A binder for this flavin reductase from Micromonospora sp. KC723 has to cover a largely helical site where greasy side chains lie close to charged ones. The chemical problem is to bury the first kind without leaving the second short of water or a partner.

Target sequence: MARERGPLVTVLDGIRTVTGHIGYPPSWDCEACGEPWPCPNFQTIPPDRLTTSTLIPVMAFLLSRAIKDLRGRPEGPEPPEIVQRFVWFLPLSDDEARAIALRLR

Starting design, an 87-residue minibinder: SSRKYNLLEYIFEIVIDEISADEVTDEDLKDLSDEDLEDIVNLLRVIVYLFRIAKRKSKNPKDKERKQRMINVLKSLVKKFKKFLNQ

Here is the predicted structure of the unmutated complex.
Amino acid sequence: MARERGPLVTVLDGIRTVTGHIGYPPSWDCEACGEPWPCPNFQTIPPDRLTTSTLIPVMAFLLSRAIKDLRGRPEGPEPPEIVQRFVWFLPLSDDEARAIALRLR
Amino acid sequence: SSRKYNLLEYIFEIVIDEISADEVTDEDLKDLSDEDLEDIVNLLRVIVYLFRIAKRKSKNPKDKERKQRMINVLKSLVKKFKKFLNQ
């Protein structure tokens, strides 16, 4: 399917425009630096520019889509790793990450 | 479906603009499949869970209050979606 404008693409395009660092499904690799997105450069954006209250719903939505694309690979990442990757801004215990991964399975 | 996408936009607006959960109507929900409703409920429960963690970690009492208000709104929204799922 060609890339179509829906809520997912709209959100990703917005992040790309503001930050210059975005990865698109199904790889979720950053276009700018080639690292798994959210890449280290994206993760260094100061909290006063992207608040936790804004990041939580946006990143949970993106995680709900990304976990399905990224899971099940022989070399990883495992679902709790994917959760911690997308929720880098809020340190999660291993138990917390596993609980989220199970719910989004 | 286009209705699933419209509801996701409402969820983002509720969180970002603190719009009341009462603005989501039964008409908004009626055409969603059980699978779509389950996906939305699961996403909302993850969002609530993350806000609870963020509230616990916050050192600012006003920030804790804001996060609690968001949790309350999101939990009300979960109840609305679950009502349709459990019909």

Every structure here is modelled, and every verdict on binding is a prediction rather than a measurement. Each candidate is compared with the parent sequence, the best design so far.

## Position 8

What does L8Q do in the binder's first helix? It is predicted to be tolerated, leaving binding about the same. Glutamine lies against the target's F61 just as leucine does, which suggests that this contact does not require a fully hydrophobic side chain. The parent sequence stays.

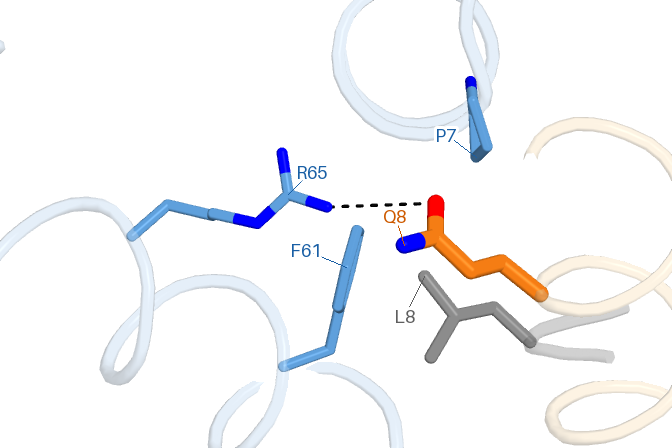
L8Q near target P7, F61 and R65, with the old side chain in gray, the new one in orange and the target's residues in blue. Throughout, dashed lines are the polar contacts of just the one model drawn; the text goes by what most predictions agree on, which may be fewer bonds.

## Position 12

How does F12V fare, one turn along? Predicted affinity rises. Valine keeps phenylalanine's contacts with target P57 and F61 and adds V58, while binder Y5 gains target L8 and F61. A few contacts from the second helix lapse. The smaller side chain may let the first helix settle more snugly, and this candidate becomes the parent sequence.

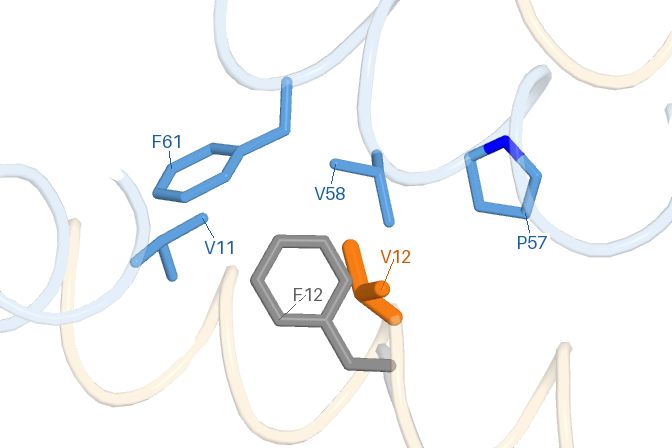
F12V with target V11, P57, V58 and F61.

## Positions 9, 12 and 46

What happens with E9S, V12M and V46Q together? Predicted binding is weaker. Serine loses target P7 and V11, methionine keeps only V58, and glutamine, in the second helix, holds L104 but gives up I100 and R103. Each replacement sheds contacts, so none can be singled out, and all are dropped.

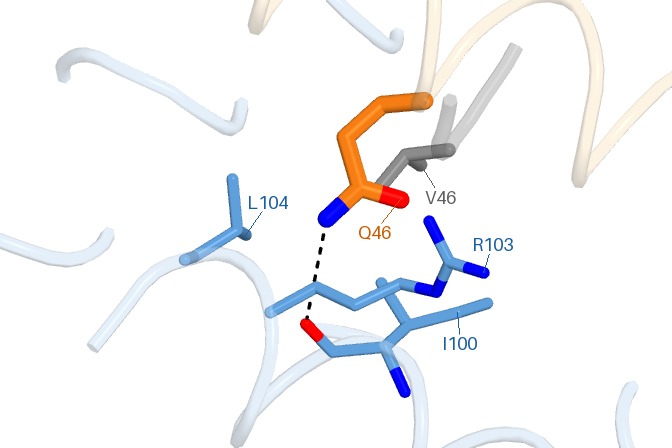
V46Q beside target I100, R103 and L104.

## Position 46

Does V46E suit a spot next to the target's R103? This candidate is a poorer predicted binder. Glutamate forms a salt bridge with R103 but loses target I100, and binder N42 loses its hydrogen bond to R103. The ion pair apparently cannot repay the loss of valine's nonpolar fit, so valine stays.

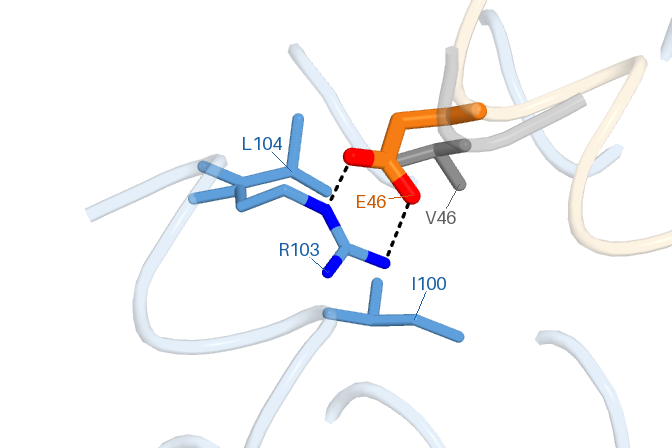
V46E with target I100, R103 and L104.

## Positions 2, 9 and 70

What comes of S2M, E9K and M70T? Predicted affinity holds about level. Methionine at 2 meets target G6 and P7, where serine only grazes P7. Lysine keeps glutamate's contacts with target P7 and V11 despite the reversed charge, while threonine, in the third helix, lets go of S53. Gains and losses may cancel, and the parent sequence is unchanged.

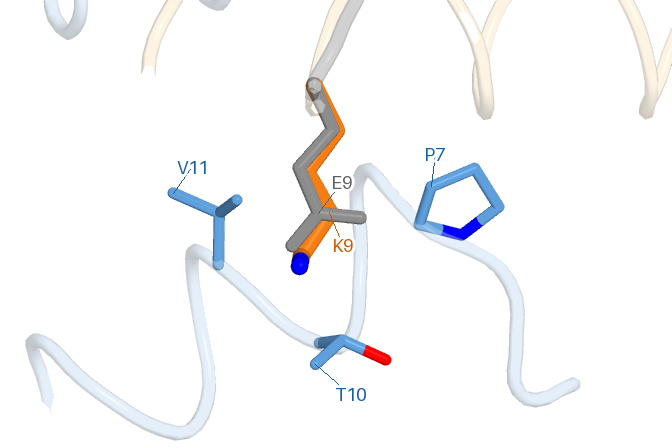
E9K near target P7, T10 and V11.

## Positions 43, 54 and 57

How does the second helix take L43M, A54F and K57M? The predicted effect is negative. Methionine at 43 keeps target F61 but loses A60 and S64. Phenylalanine adds target T52 and I56 to alanine's L90 contact, and position 57 shifts from L90 to P91. Binder Y5 also loses contacts, hinting that the fit is disturbed more widely. The set is discarded with no single cause established.

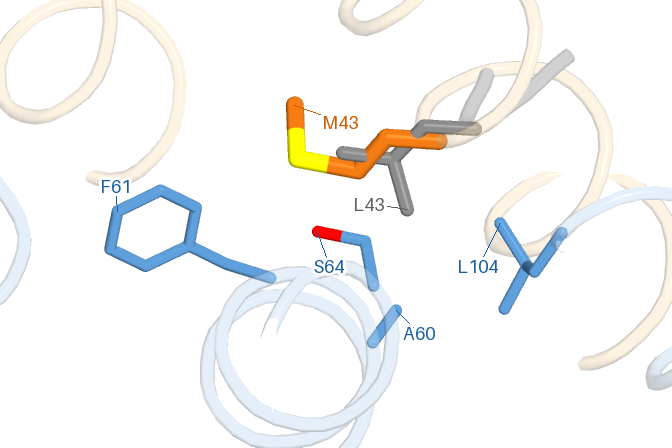
L43M among target A60, F61, S64 and L104.

## Positions 51, 56 and 70

What do F51N, R56E and M70I do together? Predicted affinity falls sharply. The phenylalanine ring spans target S53, I56 and P57, whereas asparagine reaches only I56. Reversing the charge at binder position 56 removes the salt bridge to target E96, while isoleucine preserves the S53 contact. The lost ring and lost ion pair are both plausible causes, and nothing is carried forward.

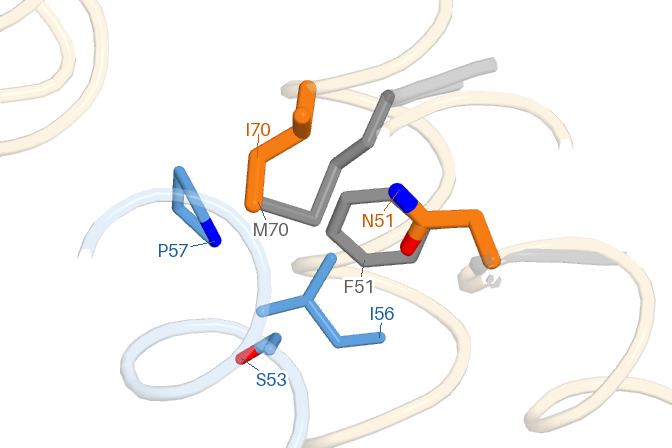
F51N and M70I with target S53, I56 and P57.

## Positions 43, 50 and 66

What is the effect of L43Y, L50Y and R66Y? They are predicted to be severely damaging, and the binder can no longer be placed reliably. In the parent sequence, which stays, L43 rests on target A60, F61 and S64, L50 nestles among I56, V87, L90, L92 and I100, and R66 merely brushes S53. Crowding at either leucine site is a reasonable guess, though there are no dependable new contacts to check.

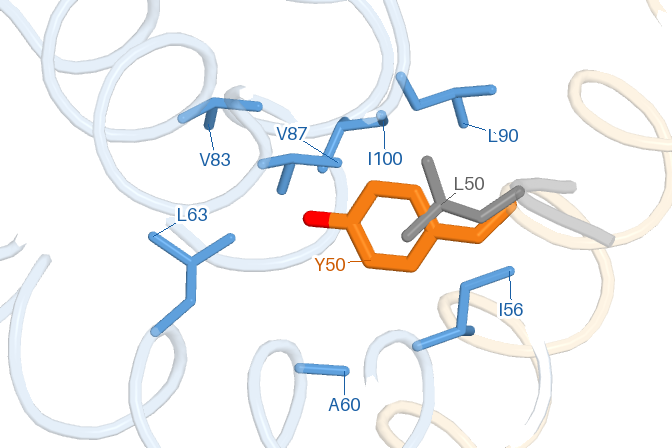
L50Y with target I56, A60, L63, V83, V87, L90 and I100.

## Positions 5, 43 and 46

How do Y5N, L43N and V46K fare? Predicted binding is far weaker, with no trustworthy arrangement of the complex. Polar groups replace the side chains that cover target P7, L8 and F61, the patch around A60, and the patch around I100. This candidate cannot separate their effects and is set aside.

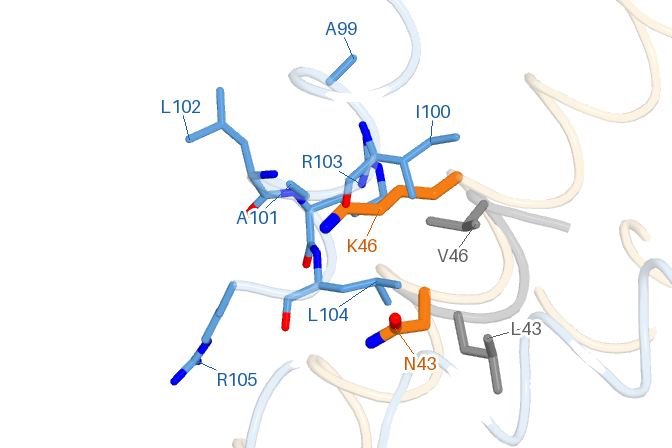
L43N and V46K laid onto the earlier design's pose, near target A99, I100, R103 and L104.

## Lysine at 46

What does V46K do alone? Predicted affinity drops steeply, and the binder's placement is uncertain. Lysine would put a long, positive side chain where valine fits against target I100 and L104, next to the positive R103. Glutamate also fares poorly here, so lost hydrophobic fit probably matters as well as repulsion. This rejected replacement could by itself account for the previous result.

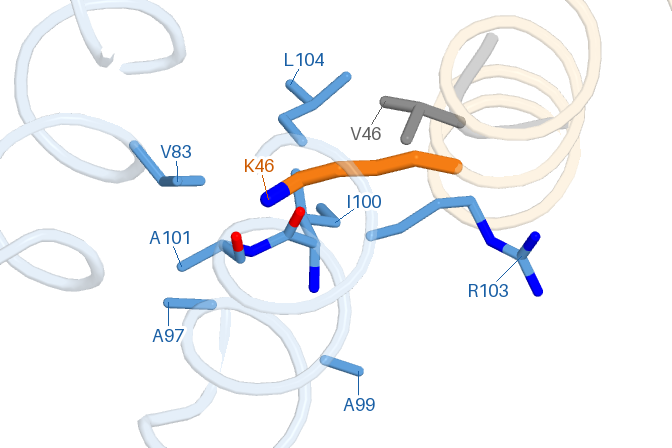
V46K laid onto the earlier design's pose, near target A99, I100, R103 and L104.

## Position 9

Does E9L change anything? Predicted binding is about the same. Leucine touches target P7 and V11, as glutamate and lysine do, while binder V12 loses target F61. The position seems to accept varied long side chains, and the parent sequence stands.

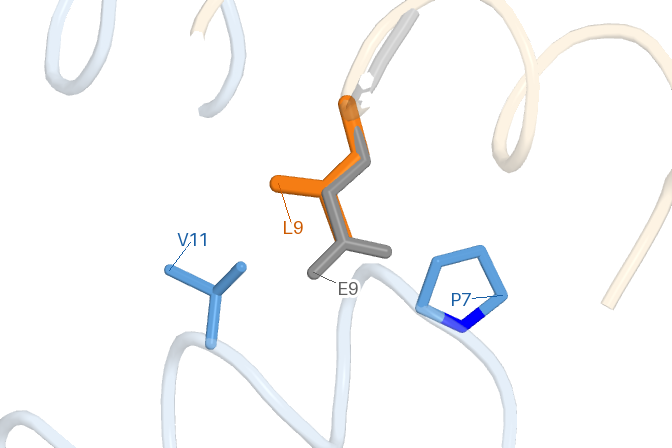
E9L beside target P7 and V11.

## Positions 5, 8 and 9

What about Y5E, L8Q and E9L in combination? The set is predicted to be advantageous. Glutamate keeps target P7 and trades tyrosine's contacts with L8 and F61 for a salt bridge to R65. The binder's Q8 and L9 retain their predecessors' contacts.

Since L8Q and E9L each make little difference alone, the new ion pair is an appealing explanation. However, Y5E is not tested alone, and the replacements may cooperate. All three enter the parent sequence.

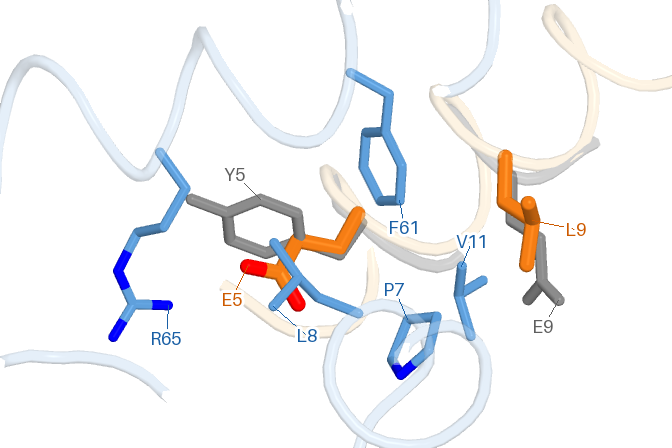
Y5E and E9L with target P7, L8, V11, F61 and R65.

## Positions 8, 45 and 66

What follows from Q8A, R45E and R66E? Predicted affinity is essentially unchanged. Alanine still touches target F61, and position 66 remains marginal beside S53. Glutamate at 45 removes a like-charge pairing with target R103 but forms no salt bridge, which may be why no benefit appears. None is kept.

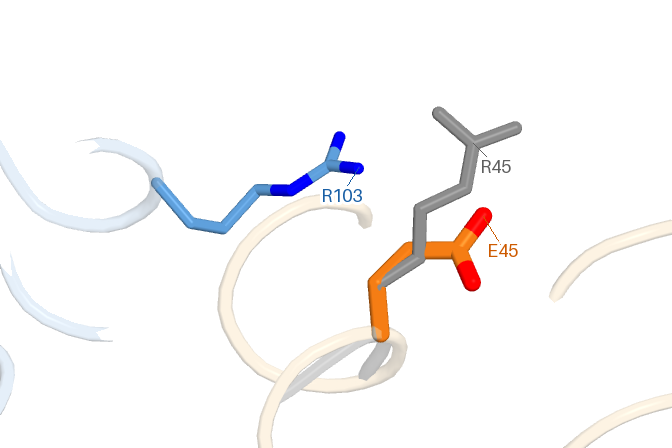
R45E next to target R103.

## Position 46 in a new background

How does V46K behave with the revised first helix? The predicted effect is strongly negative, and no reliable bound arrangement emerges. The changes in that helix evidently cannot make up for disturbing valine's place against target I100, R103 and L104. Valine remains.

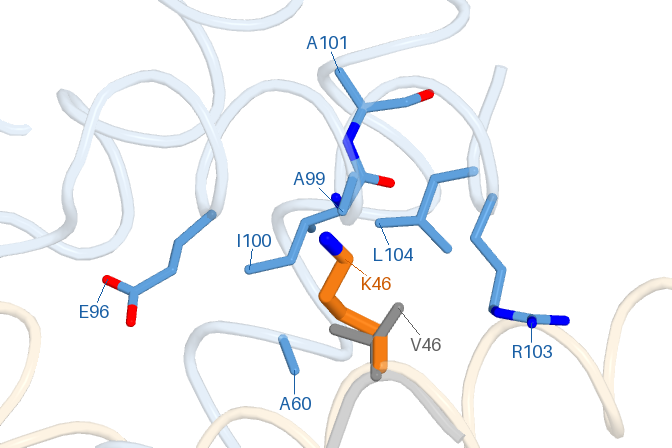
V46K laid onto the earlier design's pose, with target E96, I100, R103 and L104.

## Position 42

What does N42D do in the second helix? It is predicted to be tolerated, with no clear gain. Asparagine's hydrogen bond to target R103 becomes a salt bridge. The stronger attraction may be offset by the cost of drawing water away from a charge, and asparagine stays.

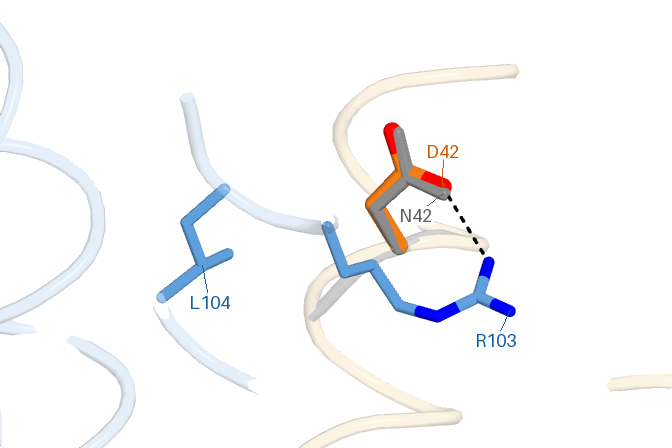
N42D near target R103 and L104.

## Position 51

Does the added hydroxyl of F51Y matter? Predicted binding stays about level. Tyrosine keeps the ring's contacts with target S53, I56 and P57 and adds a hydrogen bond to the S53 backbone, while binder K67 loses one to target T52. The exchange may simply be even, so phenylalanine is retained.

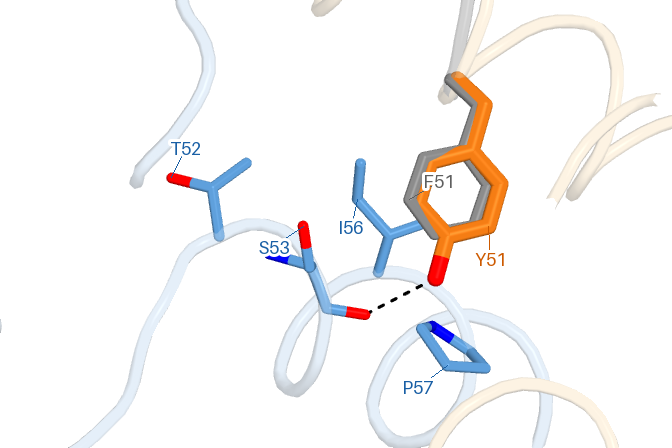
F51Y with target T52, S53, I56 and P57.

## What this target wants

The best design carries Y5E, L8Q, E9L and F12V. It is a far better predicted binder than the start, with a confidently modelled interface.

Final sequence: SSRKENLQLYIVEIVIDEISADEVTDEDLKDLSDEDLEDIVNLLRVIVYLFRIAKRKSKNPKDKERKQRMINVLKSLVKKFKKFLNQ

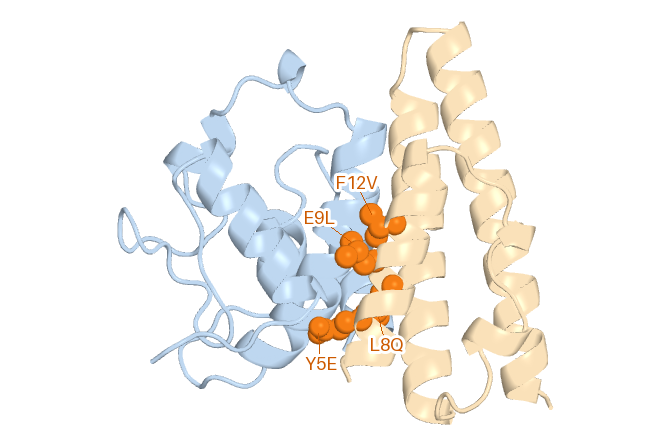
The final complex, with the target in pale blue, the binder in pale orange and side chains that differ from the start as orange spheres.

The predictions favor a hydrophobic face on the binder's second helix. The clearest preference is for compact, nonpolar V46 against target I100 and L104, where either charge is unfavorable and lysine especially so. They also support keeping L43 over target A60 and F61, L50 in the pocket around V87, and an aromatic ring at 51 over I56 and P57, although the losses at these positions come only from combined replacements.

On the first helix, the predictions favor valine over phenylalanine at 12, facing target P57 and V58. Glutamate at 5, paired with target R65, is favored in the company of Q8 and L9, two positions that otherwise look permissive.

Around this core, the modelled interface pairs binder R56 with target E96 and binder D39 with target K68, and either asparagine or aspartate at 42 suits target R103. The predictions argue against giving up the nonpolar fit at 46 for a salt bridge, and against sets of replacements that make the central hydrophobic face bulkier or more polar.